The starting design was an antibody Fv modelled against a DUF3168 domain-containing protein from Thermaceae, where it sat across two helical segments and their adjoining loops. All structures and binding effects described here were predicted by computation, not measured.

Target sequence: MASLQAAALRQFYAALETYPPLVALTGHVPGATSLGAGARIIGDSVRLRPHPIPGVVLGLGNRNQGGKATTHEALRDWEISLLVWAEDVFQAAEIAEAVEDFCSLARWETGPVRQAQWVSSQQMELSQDQEYISVLITVRLRIA

Starting design: VH: QITLKESGPTLVKPTQTLTLTCTVSGFSRSNYILHWIRQPPGKALEWLGVIYTSRFKHYNAAFMSRLTITKDNSKNQVVLTMNNMDPVDTATYYCARMILTMPALDYWGQGTLVTVSS VL: DIQMTQSPSSLSASVGDRVTITCKASQDIRSWLAWYQQKPGKAPKLLIYDASNRYTGVPDRFSGSGYGTDFTFTISSLQPEDIATYFCQQNSSFTLTFGQGTKLEIK

A model of the two together, with the target as the first chain:
């Protein structure tokens, strides 16, 4: 038996990694689990070195209130993070916009996810190597 | 009470351009993913293309040279334009909504028969 | 381009029979396959998505299974109202591909 949060995360990832605009922008091969097989959208803690560039990595986020009900209803809000890696700011912006569009287009008719709301996109501090751009995207999942 | 309705001419002459409009109603949101599919009489369904956003579309390679799909979110309309029509393009044309998270086409319009003849 | 080969092309069965229809994909599509019912003169209706999940309101007698390239659609006990053409559709790429359909008739 998987936890509600784990099931919701799997559902969100499955929809995200097959979303054609994001697949096109990253070069991701849906279902791929290694960089050589074409993984560019990563749904778990993958030890890829170097990072997929361009790519998107799904994370849990530091401010996550997962598992806590914040309303009187049966729904829970859970913030998750997506980390975008890109070659330049223009590519990063396109990928971040595609994630925002995904959230607005997705309909969650079945499964534990009821809503996925884009909250923010924030460019992260550049590394000393300055060879890539990273953007942290925060998404709020409403789950039941 | 989500509905999709195709509208446009039912008779087109060879070489003319077909323009069909899919009007979406019953959504509380204006954002949706829409496919165009056609079915020649007595034959299998043929996928024509999809529009996700006004800037992201994808077409069946067999039709891409003469096919354009556009989206007007203010009117909740998606427009199919197909140039250089030929009698083999006679078919019932459908628009259908995709639920991205299934994925699947859960709502279909009733379809409109377009006949291409002299 | 992913081709979907559906069989049989037509089928005649009696009320109460178990009916099985198959689809084979030309390459691995995982579970990204849907099944539709289309009655004459009508738009298709979604029955099964993600290979095995029944869409809301679909009777329990309809089921689907499969993964990868081989998929099966089953009607466990055929009813008179099930006369229709059934077809599969893959969603594993930017494009959608439909099977050619199975016309189901009741004897």
């Amino acid at each position: 038996m998987a936890s509600l949060q784990a099931a919701a995360l799997r559902q969100f990832y499955a929809a995200l990694e097959t979303y054609p605009p994001l697949v096109a922008l990253t070069g991701h091969v849906p279902g791929a689990t290694s960089l050589g097989a074409g993984a560019r959208i990563i749904g778990d803690s993958v030890r890829l070195r170097p990072h997929p560039i361009p790519g998107v990595v799904l994370g849990l986020g530091n401010r996550n209130q997962g598992g806590k009900a914040t309303t009187h209803e049966a729904l829970r809000d859970w913030e998750i993070s997506l980390l975008v890696w890109a070659e330049d700011v223009f590519q990063a912006a396109e990928i971040a916009e595609a994630v925002e569009d995904f959230c607005s287009l997705a309909r969650w008719e079945t499964g534990p996810v009821r809503q996925a709301q884009w909250v923010s996109s924030q460019q992260m501090e550049l590394s000393q190597d300055q060879e890539y751009i990273s953007v942290l995207i925060t998404v709020r999942l409403r789950i039941a | 009470q989500i509905t999709l309705k195709e509208s446009g001419p039912t008779l087109v002459k060879p070489t003319q351009t077909l323009t069909l409009t899919c009007t979406v109603s019953g959504f509380s949101r204006s954002n949706y993913i829409l496919h165009w599919i056609r079915q020649p009489p007595g034959k299998a369904l043929e996928w024509l293309g999809v529009i996700y956003t006004s800037r992201f579309k994808h077409y069946n390679a067999a039709f891409m040279s003469r096919l354009t799909i556009t989206k007007d979110n203010s009117k909740n309309q998606v427009v199919l334009t197909m140039n250089n029509m030929d009698p083999v393009d006679t078919a019932t044309y459908y628009c259908a909504r995709m639920i991205l998270t299934m994925p699947a086409l859960d709502y279909w319009g009733q379809g409109t028969l377009v006949t291409v003849s002299s | 381009d992913i081709q979907m080969t559906q069989s049989p092309s037509s089928l005649s069965a009696s009320v109460g029979d178990r009916v099985t229809i198959t689809c084979k994909a030309s390459q691995d599509i995982r579970s990204w396959l849907a099944w539709y019912q289309q009655k004459p003169g009508k738009a298709p209706k979604l029955l099964i998505y993600d290979a095995s999940n029944r869409y809301t309101g679909v009777p329990d007698r309809f089921s689907g299974s499969g993964y990868g390239t081989d998929f099966t659609f089953t009607i466990s006990s055929l009813q008179p109202e099930d006369i229709a053409t059934y077809f599969c559709q893959q969603n594993s790429s930017f494009t959608l591909t439909f099977g050619q359909g199975t016309k189901l008739e009741i004897k």

Residues were numbered sequentially along each chain, with antibody residues marked heavy or light. Heavy Tyr52, heavy Phe56 and light Phe94 gathered around target Pro20, while heavy Leu100 lay against target Tyr19, Phe102 and Ala106. Salt bridges joined heavy Arg55 to target Glu97 and light Arg30 to target Glu17. The first and third heavy-chain binding loops met the target loop carrying Arg107.

## Step 1: heavy T101V

Heavy T101V scored level with the starting design, which remained the running best. Threonine had contacted target Ala15 and Trp108 and hydrogen-bonded to the backbone of target Arg107. Valine, similar in shape but lacking the hydroxyl, rested against target Ala106, Arg107 and Trp108. The new packing may have offset the lost bond.

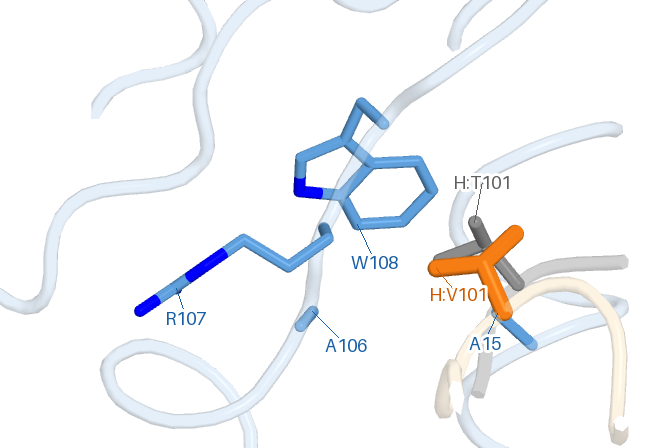
Heavy T101V, with the old side chain in gray, the new one in orange and target Ala15, Ala106, Arg107 and Trp108 in blue. Here and below, any dashes link polar atoms that lie close in one sampled model; the text counts only contacts that most of the models share.

## Step 2: heavy Y52M

The heavy Y52M mutation was predicted to impair binding severely and was dropped. Tyrosine had covered target Tyr19, Pro20 and Pro21, whereas the variant could not be placed reliably. Aromatic rings stack well on prolines, and a flexible methionine probably could not supply the same flat surface.

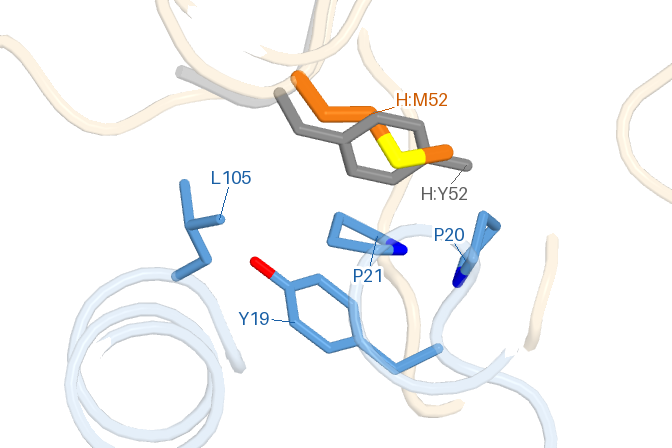
Heavy Y52M beside target Tyr19, Pro20, Pro21 and Leu105.

## Step 3: heavy F56M

With heavy F56M, the design scored below the running best, so phenylalanine stayed. Its ring had lain against target Pro20, Pro21 and Ala24. The variant's binding geometry was uncertain, but the result suggested that this patch needed a ring's shape as well as its hydrophobicity.

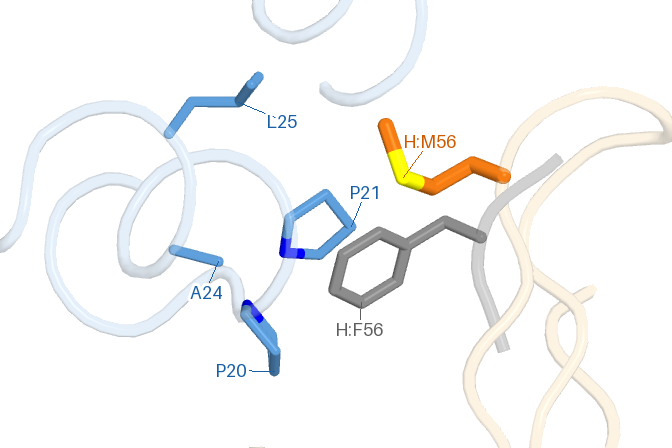
Heavy F56M with target Pro20, Pro21, Ala24 and Leu25.

## Step 4: heavy I99Y

Heavy I99Y was predicted to destabilize the complex and was set aside. Isoleucine had fitted against target Arg107 and Glu109. The larger tyrosine may have crowded this loop, although no dependable model of its contacts emerged.

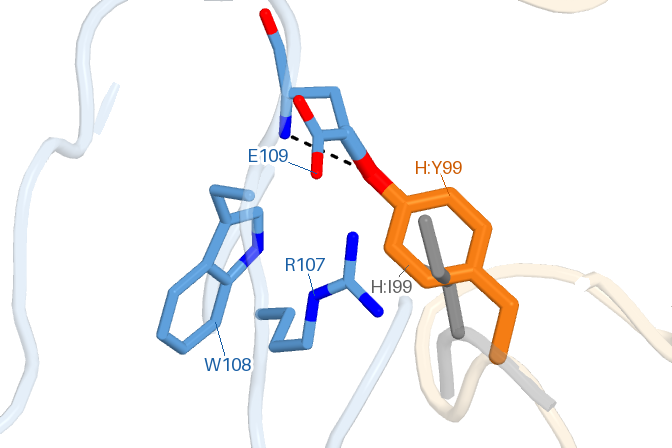
Heavy I99Y near target Arg107, Trp108 and Glu109.

## Step 5: light R30W

The light R30W variant was predicted to bind far more weakly and was discarded. Arginine had paired with target Glu17 and touched target Gly31. The variant had no well-defined position on the target, plausibly because a bulky, neutral tryptophan could not replace the salt bridge.

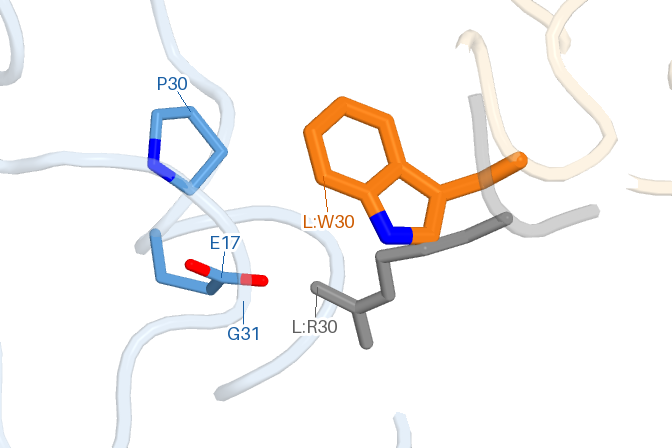
Light R30W with target Glu17, Pro30 and Gly31.

## Step 6: heavy Y52T

Heavy Y52T scored far below the running best and was not kept. No reliable arrangement was found for the complex. Threonine was probably too short to span target Tyr19, Pro20 and Pro21, and like methionine it offered no aromatic face.

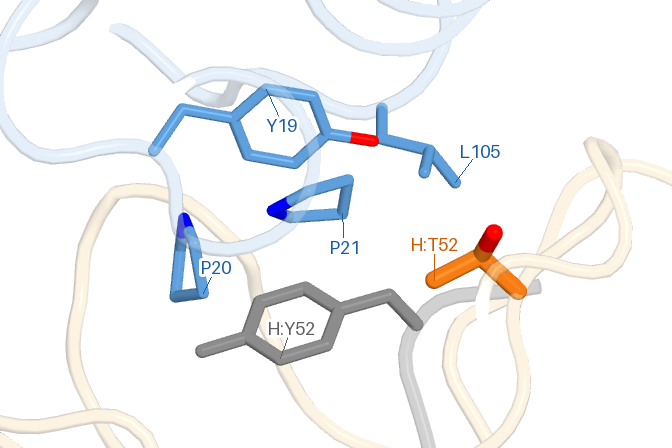
Heavy Y52T beside target Tyr19, Pro20, Pro21 and Leu105.

## Step 7: heavy N31D

Heavy N31D left predicted binding essentially unchanged, and asparagine was retained. A hydrogen bond to target Ser104 gave way to packing against target Ser104 and Leu105, while the backbone hydrogen bond to target Arg107 persisted. The negative charge brought no evident benefit despite the nearby arginine.

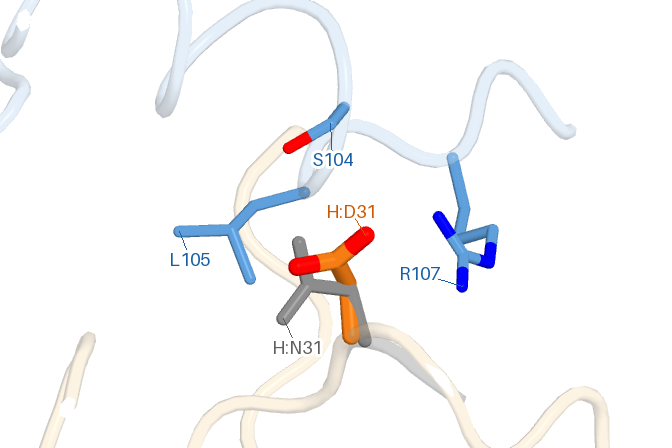
Heavy N31D with target Ser104, Leu105 and Arg107.

## Step 8: heavy L100E

Introducing heavy L100E was predicted to destabilize the complex greatly, and the mutation was rejected. Leucine had nestled among target Tyr19, Phe102 and Ala106, but the variant settled into no clear binding mode. Burying a carboxylate in this largely nonpolar site would likely have stripped away its water without supplying a charged partner.

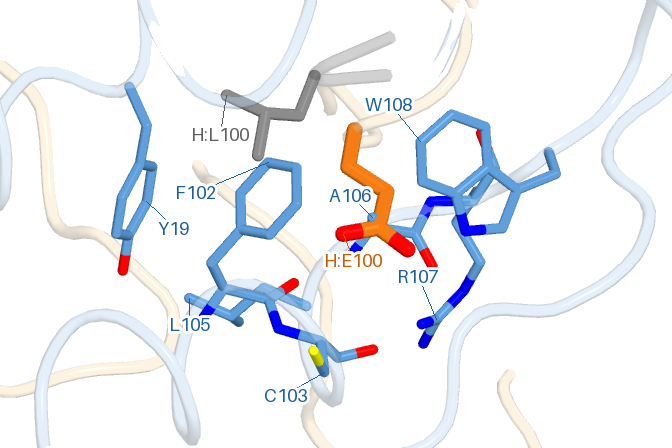
Heavy L100E, superposed on the earlier design's pose, with target residues including Tyr19, Phe102, Leu105 and Ala106.

## Step 9: heavy P103R

Heavy P103R was predicted to improve binding, and the variant became the running best. Proline had made no consistent contact with the target, whereas arginine reached target Thr18, lying against it and forming a hydrogen bond. This added attachment apparently outweighed the loss of contact between light Arg30 and target Gly31, though removing proline may also have relaxed the loop.

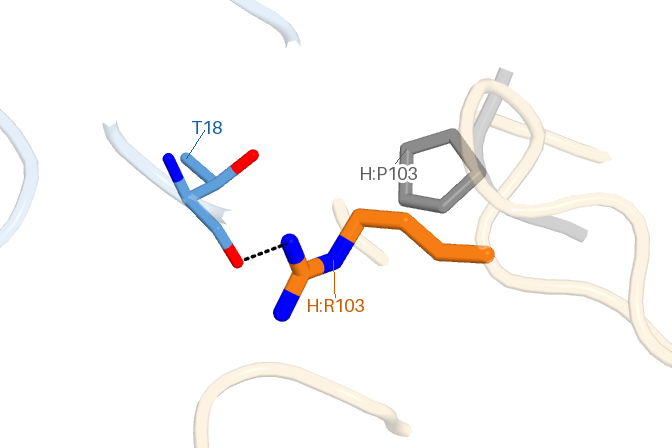
Heavy P103R next to target Thr18.

## Step 10: heavy N31D

In the design now carrying heavy Arg103, heavy N31D scored on a par with the running best and was not adopted. Aspartate kept the backbone hydrogen bond to target Arg107 but lost asparagine's contacts with target Ser104 and Leu105. Those contacts seemed to contribute little on balance.

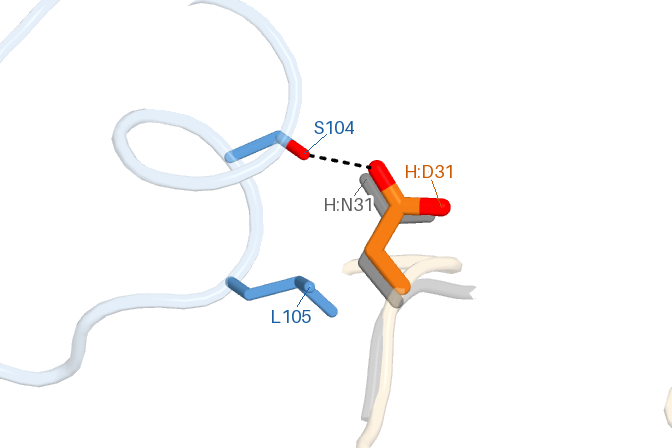
Heavy N31D with target Ser104 and Leu105.

## Step 11: heavy R29L

The heavy R29L variant was predicted to bind more tightly and replaced the running best. Arginine had touched target Ser104 and hydrogen-bonded to its backbone, but had also held a positive charge close to target Arg107. Leucine made no lasting target contact, so relief of repulsion was a plausible explanation.

Neighboring changes may also have helped. Heavy Arg97 no longer sat close to target Arg107, heavy Tyr32 now met that residue, and heavy Leu100 gained contact with target Leu105. Heavy Asn31 shifted its hydrogen bond to the backbone of target Ser104.

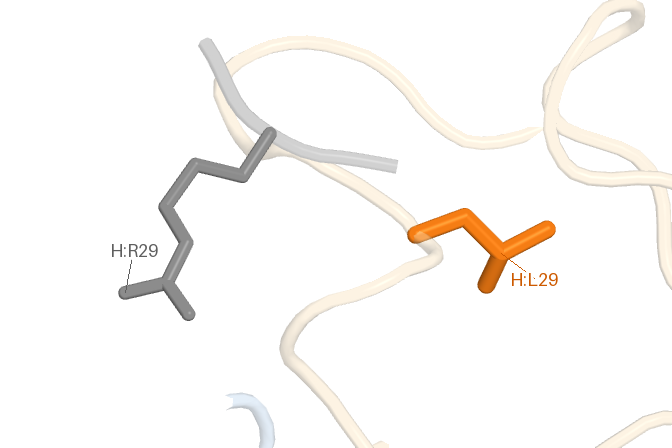
Heavy R29L, with the previous binder superposed on the new pose and no target residue near enough to be drawn.

## Step 12: heavy Y52R

Heavy Y52R was predicted to impair binding sharply, leaving the running best unchanged. The variant's placement was again unresolved. Arginine was large but flexible and charged, and presumably could not reproduce the fit of the ring over target Tyr19, Pro20 and Pro21.

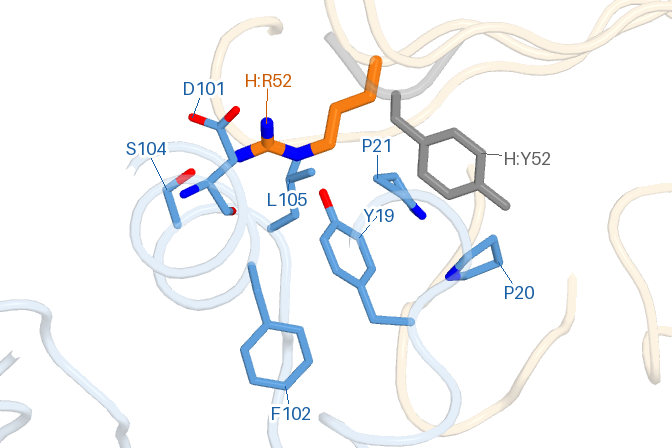
Heavy Y52R, superposed on the earlier design's pose, with target residues including Tyr19, Pro20, Pro21 and Asp101.

## Step 13: light S93V

Light S93V scored above the running best and was carried forward. Serine had only grazed target Pro20, whereas valine engaged target Thr18, Pro20, Val23 and Pro30. Its branched, nonpolar side chain probably filled a hydrophobic patch that serine had left open. Light Phe94 also regained contact with target Val23, while heavy Arg103 lost a hydrogen bond to the backbone of target Thr18.

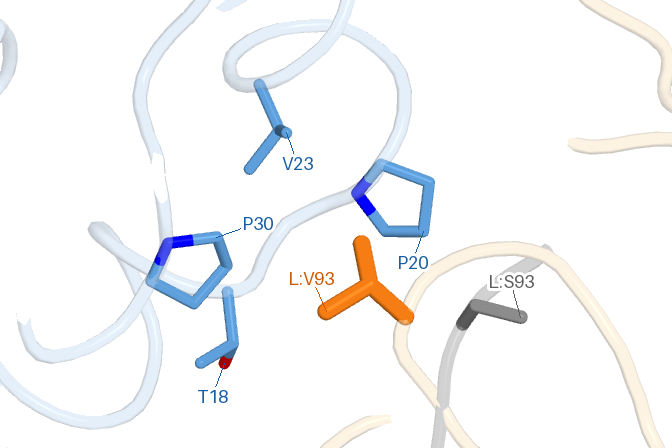
Light S93V with target Thr18, Pro20, Val23 and Pro30.

## Step 14: light V93L

Light V93L made no appreciable difference to predicted binding, so valine remained. Leucine touched the same target residues, suggesting that valine already covered the patch adequately. Elsewhere, heavy Phe56 exchanged target Pro20 and Ala24 for Leu25, and light Arg30 lost its salt bridge to target Glu17. That loss carried no evident net cost, so the missing bridge alone might not have explained step 5.

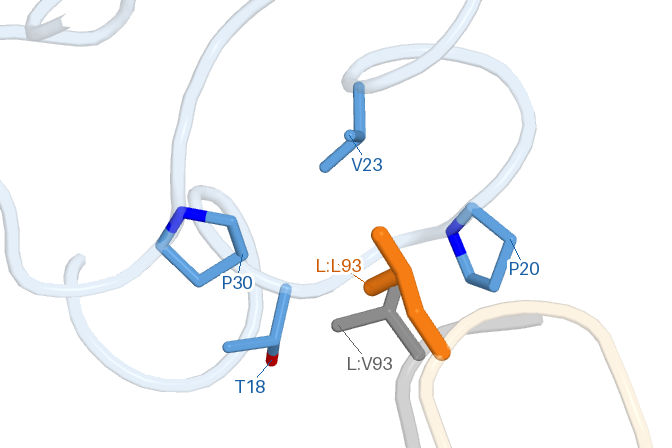
Light V93L with target Thr18, Pro20, Val23 and Pro30.

## Final design and target preferences

The overall best design combined heavy R29L/P103R with light S93V. It scored far above the starting design, and its interface was modelled with confidence.

Final design: VH: QITLKESGPTLVKPTQTLTLTCTVSGFSLSNYILHWIRQPPGKALEWLGVIYTSRFKHYNAAFMSRLTITKDNSKNQVVLTMNNMDPVDTATYYCARMILTMRALDYWGQGTLVTVSS VL: DIQMTQSPSSLSASVGDRVTITCKASQDIRSWLAWYQQKPGKAPKLLIYDASNRYTGVPDRFSGSGYGTDFTFTISSLQPEDIATYFCQQNSVFTLTFGQGTKLEIK

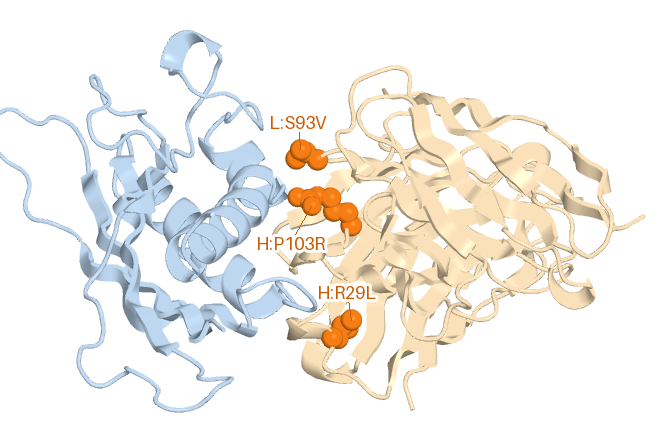
The whole final complex, with the target in pale blue, the binder in pale orange and the side chains of heavy R29L/P103R and light S93V as orange spheres.

The predictions favored a largely nonpolar interface centered on target Tyr19, Pro20 and Pro21. It was carried by aromatic rings at heavy positions 52 and 56, leucine at heavy 100 toward target Phe102, and valine or leucine at light 93. Around this core they favored arginine at heavy 103 to reach target Thr18, arginine at light 30 near target Glu17, and an uncharged leucine at heavy 29. Heavy positions 31 and 101 tolerated the similarly shaped replacements tested.

The predictions argued against removing either aromatic ring, placing an acid at heavy 100, or introducing a bulky aromatic at heavy 99 or light 30. They also disfavored a positive charge at heavy 29 beside target Arg107, even when that side chain offered a hydrogen bond.